Student: The target is a DUF2922 domain-containing protein from Facklamia lactis, or possibly one domain of it. What is its binding site like?

Target sequence: MNPQTVLELQFRDGAGKARKITVKNPSEGLTAPATYEATQAIIGSDLFFSEEGTDLYAEALGARYVTRSKQEIFNAETYQPA

Starting minibinder: MKKFENMTPEELVEYLLQIVFTTKDREEATDKLQEFRSKFKGSPAAQAFFKKLLEILKKKEEQ

This is the structural model for those sequences.
């Protein structure tokens, strides 16, 4: 299994819709205090609004590592049906 | 390479958090963030945000 891990910071925007920020190749062992402070810094900024003026990151919902994996069952170039 | 003025808000925040959360060497992450800050310039709100990110990097070293 070849996991590819990203960090997701999860938010609700000013209209109540889910938003997320994805960080590729995150450091291991990121803590709740560090990730929480990052979410609060983003929320407290005056930087991130939609074209309609909606606050993109109004409320932090959480932070998580997300890992994708693939398990190949067959490959058409190498699988030979009996 | 994309210029900063063409970044969406989502792309900008992802770029900055890449620096904060992917670079193991705290001093290297600080240097990258400071370099971006000098080129971006930005409003007082942007400068306050950069300061917060730098503070997070300092705490990360201890915790």
């Amino acid at each position: 299994m070849n996991p590819q891990t990203v960090l997701e910071l999860q938010f609700r925007d000013g209209a109540g819709k889910a938003r997320k920020i994805t960080v590729k190749n995150p450091s291991e062992g990121l803590t709740a205090p560090a990730t929480y402070e990052a979410t609060q810094a983003i929320i407290g900024s005056d930087l991130f609004f939609s074209e309609e003026g909606t606050d993109l990151y109004a409320e932090a919902l959480g932070a998580r590592y997300v890992t994708r994996s693939k398990q190949e069952i067959f490959n058409a170039e190498t699988y030979q049906p009996a | 390479m994309k210029k900063f003025e063409n970044m969406t808000p989502e792309e900008l925040v992802e770029y900055l958090l890449q620096i904060v959360f992917t670079t193991k060497d705290r001093e290297e992450a600080t240097d990258k963030l400071q370099e971006f800050r000098s080129k971006f310039k930005g409003s007082p709100a942007a400068q306050a945000f950069f300061k917060k990110l730098l503070e997070i990097l300092k705490k990360k070293e201890e915790q």

Tutor: The site spans a helix, strands and loops, with hydrophobic residues such as Ile21, Ile42 and Phe48 alongside charged Arg19 and Glu37. The 63-residue binder meets it mainly through helices 1 and 3. All structures and outcomes here come from computational assessment of the interface, not from experiments.

Student: What does the binder mutation F21R do?

Tutor: Phe21 rests against the target's Leu7, Val23, Leu30, Thr35 and Ala38, and its backbone hydrogen-bonds to Ser27. Arginine is predicted to be very harmful. No reliable binding pose emerges, probably because this greasy pocket accommodates charge poorly.

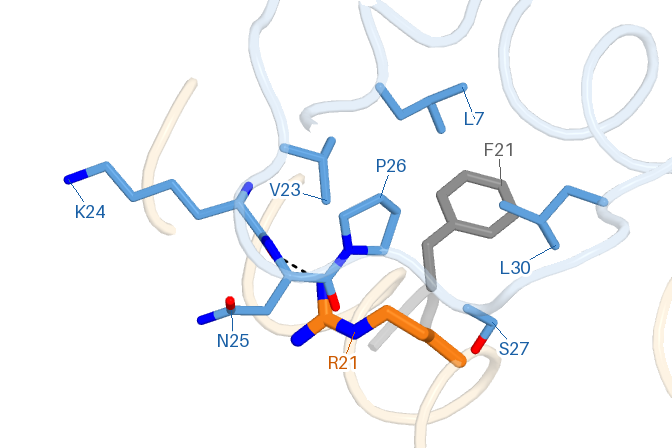
F21R near target Leu7, Val23 and Leu30, with the old side chain gray, the new one orange and target residues blue. Throughout, dashed lines are the polar contacts of just the one model drawn; the text counts only contacts that most of the models share.

Student: And I56L, where isoleucine touches target Glu37 and Ala38?

Tutor: The prediction is harmless, with no real gain. Leucine keeps both contacts, suggesting that a similar hydrophobic side chain serves equally well. The starting sequence remains the working design.

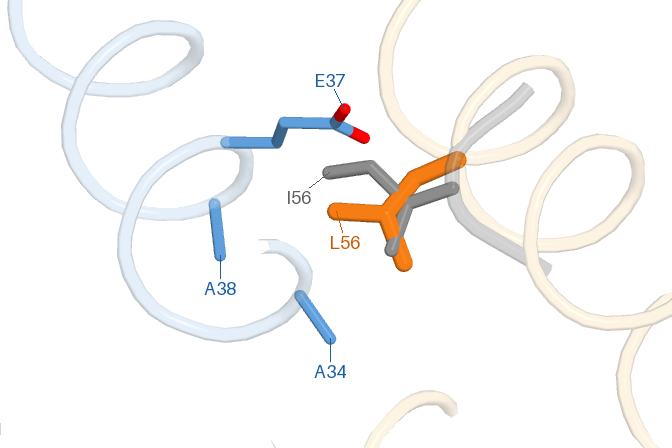
I56L beside target Ala34, Glu37 and Ala38.

Student: What about F21L with A46L?

Tutor: Phe21 occupies its pocket, while binder Ala46 meets target Leu47. This variant is predicted to be harmful. Leu21 no longer reaches target Leu7 or Thr35, and Leu46 only grazes Leu47. Poorer pocket filling may contribute, but either mutation could be responsible.

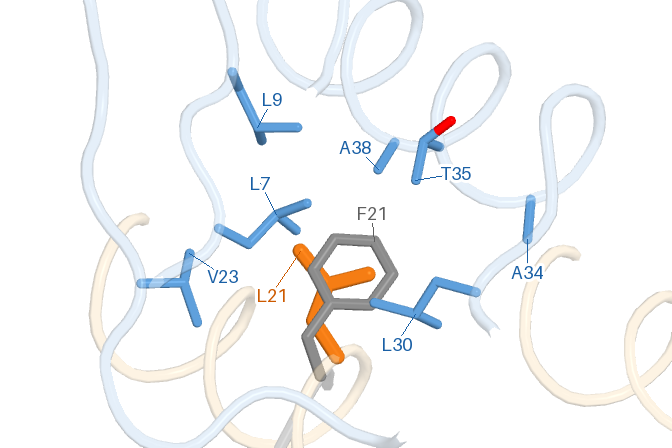
F21L among target Leu7, Val23, Leu30 and Thr35.

Student: How does P9E with A45L fare?

Tutor: Binder Pro9 lies against target Phe48 and Leu56, and Ala45 skims target Leu47. The pair is predicted to be harmless but no better, so it is left behind. Glu9 keeps the Phe48 contact, while Leu45 makes only glancing ones.

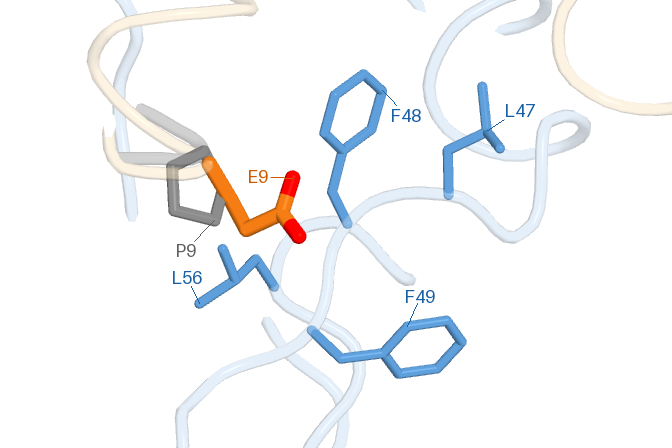
P9E near target Phe48 and Leu56.

Student: Glu14 in helix 1 only brushes target Ile21 and Thr22. What happens with E14Y?

Tutor: It is predicted to be harmful. Tyrosine hardly reaches Thr22. Elsewhere, binder Glu10 loses its salt bridge to target Arg19, and binder Val13 and Pro9 lose target Tyr57 and Leu56, respectively. Helix 1 may sit differently.

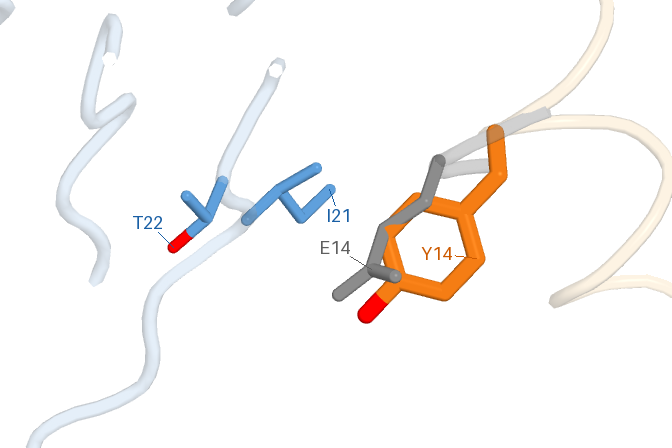
E14Y beside target Ile21 and Thr22.

Student: And E14M, replacing that same lightly touching glutamate?

Tutor: Methionine is also predicted to be harmful, and the same contacts disappear. Glutamate may help position the helix, though its own sparse contacts don't explain how.

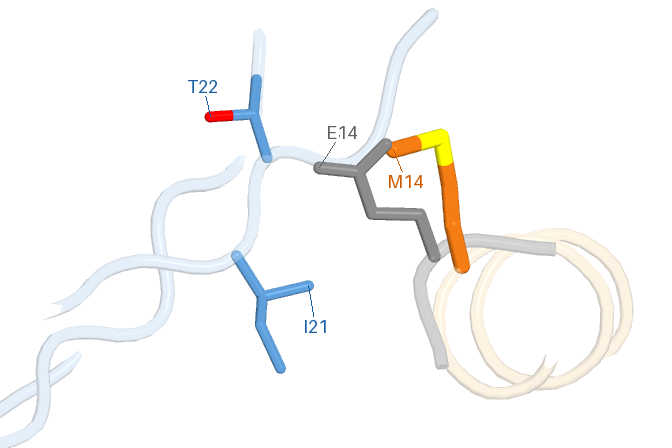
E14M beside target Ile21 and Thr22.

Student: Suppose E14D comes with Q18L?

Tutor: Gln18, a helical turn beyond Glu14, lightly touches target Thr22, Val23 and Lys24. Together the mutations are predicted to be very harmful, leaving no dependable pose. This edge may prefer longer polar side chains, but the two effects can't be separated.

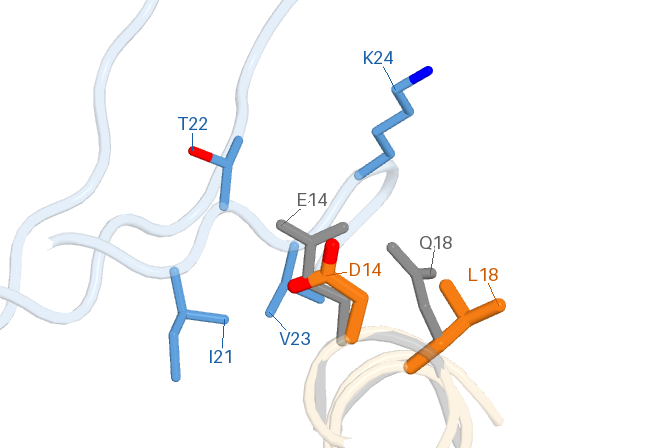
E14D and Q18L along target Ile21, Thr22, Val23 and Lys24.

Student: What does F21M do in the pocket around target Leu7 and Leu30?

Tutor: It is predicted to be harmless, without improving the working design. Methionine reaches target Leu7, Val23 and Leu30 and keeps the backbone bonds to Ser27. Its long, flexible hydrophobic chain apparently substitutes for the ring.

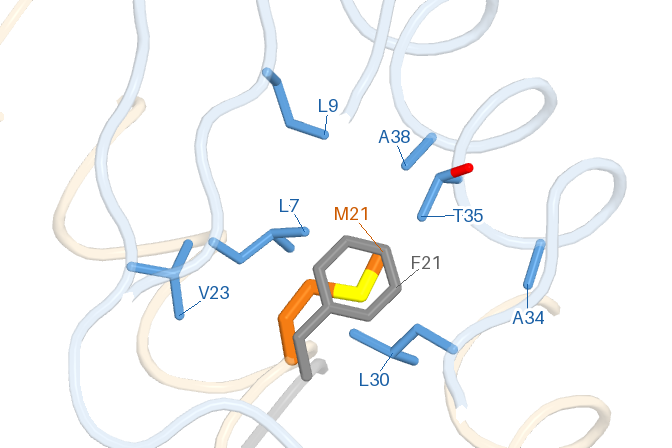
F21M among target Leu7, Val23 and Leu30.

Student: And F21D in that pocket?

Tutor: Aspartate is predicted to be very harmful, and the binder cannot be placed with confidence. Both charges fare badly here, probably because burying either means stripping away its water.

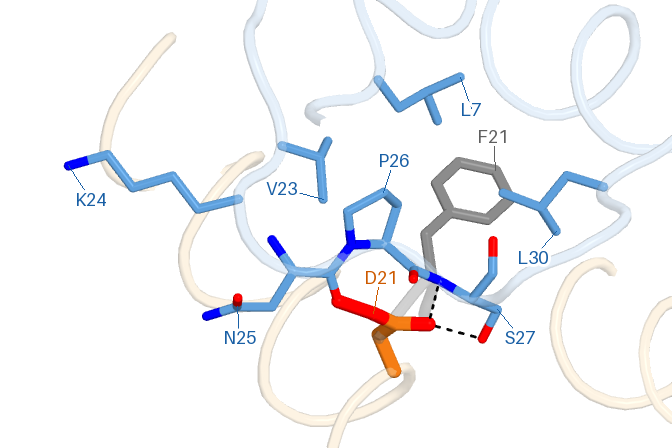
F21D near target Val23, Ser27 and Leu30.

Student: What about V13F?

Tutor: Val13 in helix 1 nestles among target Ile21, Ile42, Phe48 and Tyr57. A strongly harmful effect is predicted, with no trustworthy pose. The ring is probably too large for a space that suits valine.

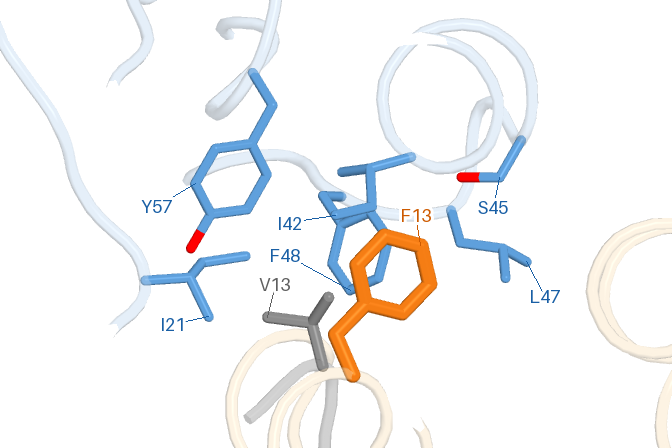
V13F among target Ile21, Ile42, Phe48 and Tyr57.

Student: How about P9L together with T22G?

Tutor: Pro9 contacts target Phe48 and Leu56, while binder Thr22, in the loop after helix 1, meets target Asn25. The pair is predicted to be helpful and enters the working design. Binder Leu9 retains Phe48, Gly22 skims the target loop, and Phe21 gains target Ala34. Glycine may let the binder's loop settle, but neither mutation can be credited alone.

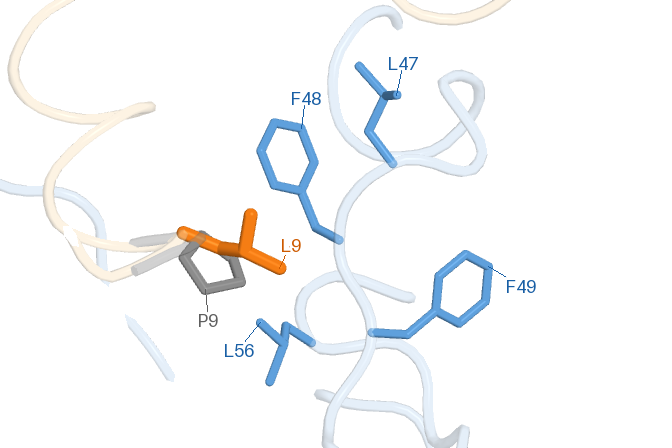
P9L near target Phe48 and Leu56.

Student: The neighboring binder residue, Thr23, just grazes target Ser27. What does T23K do?

Tutor: This mutation is predicted to be helpful and is carried forward. Lys23 lies against target Pro26 and forms a backbone-to-backbone hydrogen bond with Asn25. Binder Gly22 and Lys60 also gain hydrogen bonds to target Ser27. The benefit may come from a better-seated loop more than from the charge.

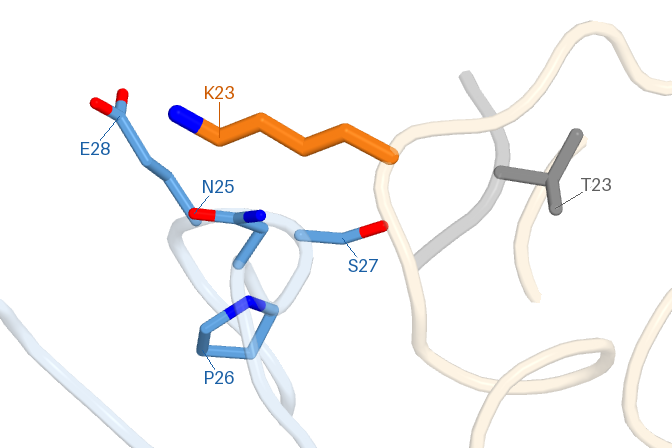
T23K beside target Asn25, Pro26 and Ser27.

Student: And F49Y in helix 3?

Tutor: Phe49 sits against target Ala41, Ile42, Ser45, Leu47 and Phe48. Tyrosine is predicted to be very harmful. It keeps those neighbors, though binder Val13 loses target Ile42. The contacts explain little, but burying a hydroxyl in this largely nonpolar patch could be costly.

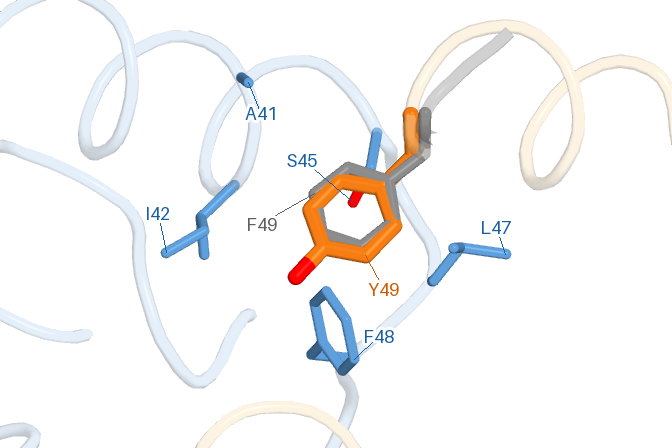
F49Y among target Ala41, Ile42, Leu47 and Phe48.

Student: What about A45K, where alanine lightly touches target Ser45 and Leu47?

Tutor: It is predicted to be neutral and is not kept. Lysine reaches target Asp46, but this probably peripheral contact seems to add little.

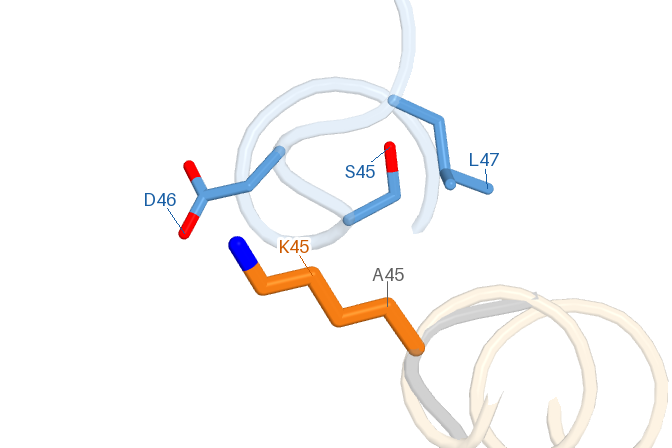
A45K near target Ser45, Asp46 and Leu47.

Student: What if E14D is paired with A46S?

Tutor: In the working design, Glu14 rests on target Ile21 and Ala46 on target Leu47. The variant is predicted to be very harmful. Serine keeps Leu47, but the shorter aspartate scarcely reaches Ile21. Binder Val13 loses target Ile42 and Tyr57, and Gln18 loses its packing against target Lys24. The other Glu14 variants make aspartate a plausible cause, though it is never tested alone.

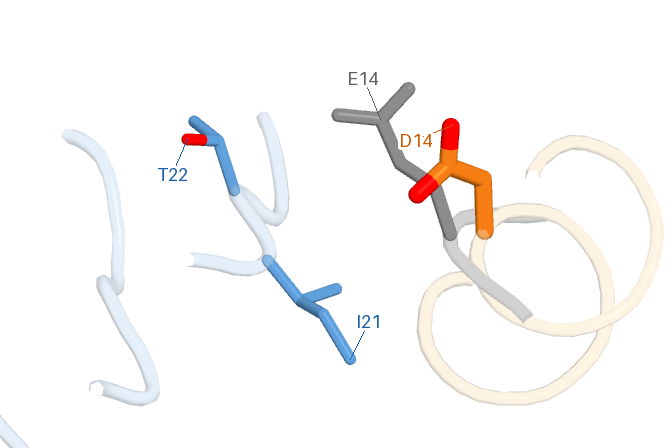
E14D beside target Ile21 and Thr22.

Student: Arg26 in helix 2 has no lasting contact with the target. What does R26L do?

Tutor: It is predicted to be helpful and joins the working design. Leucine makes no stable target contact either, so the interface doesn't explain the gain. An effect on the binder's own fold is possible.

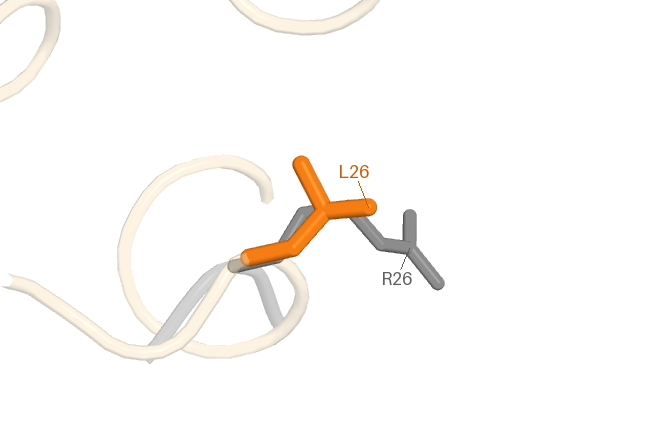
R26L, with no target residue close enough to be drawn.

Student: How does A45K fare in this working design?

Tutor: Ala45 still skims target Ser45 and Leu47, and the prediction is again harmless. Lysine meets target Asp46 without evident benefit, so alanine stays.

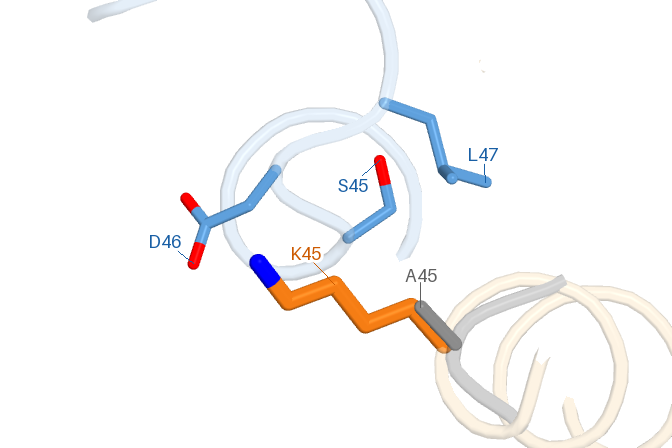
A45K beside target Ser45, Asp46 and Leu47.

Student: Which design is best overall?

Tutor: The one carrying P9L, T22G, T23K and R26L. It is predicted to be far better than the start, with a confidently modelled interface.

Final sequence: MKKFENMTLEELVEYLLQIVFGKKDLEEATDKLQEFRSKFKGSPAAQAFFKKLLEILKKKEEQ

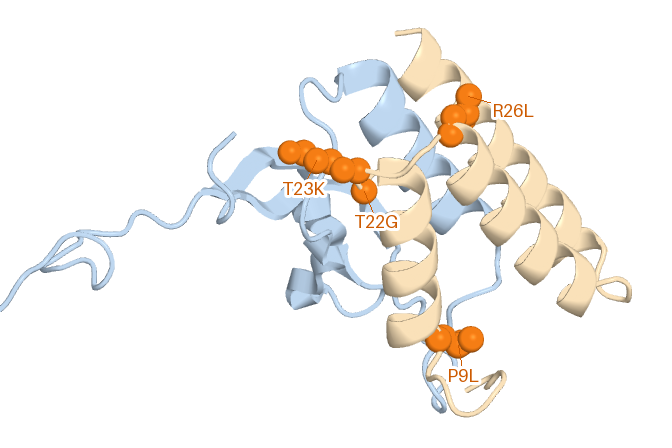
The final complex, with the target pale blue, the binder pale orange and side chains that differ from the start as orange spheres.

Student: So what does this target want from a binder?

Tutor: The predictions favor a hydrophobic core of binder Val13, Leu17, Phe21 and Phe49. Position 13 suits a compact side chain, 21 phenylalanine or methionine, and 49 a ring without a hydroxyl. Position 56 accepts isoleucine or leucine, and 45 tolerates change.

Around that core, they favor keeping Glu14 and the salt bridges from binder Glu10 to target Arg19 and from binder Lys59 to target Glu37. They also favor a Gly22–Lys23 loop whose backbone hydrogen-bonds to target Ser27 and Asn25, and leucine at binder position 26, away from the interface. They argue against charge at 21, a bulky ring at 13, tyrosine at 49, and assuming that a lightly touching residue like Glu14 is free to change.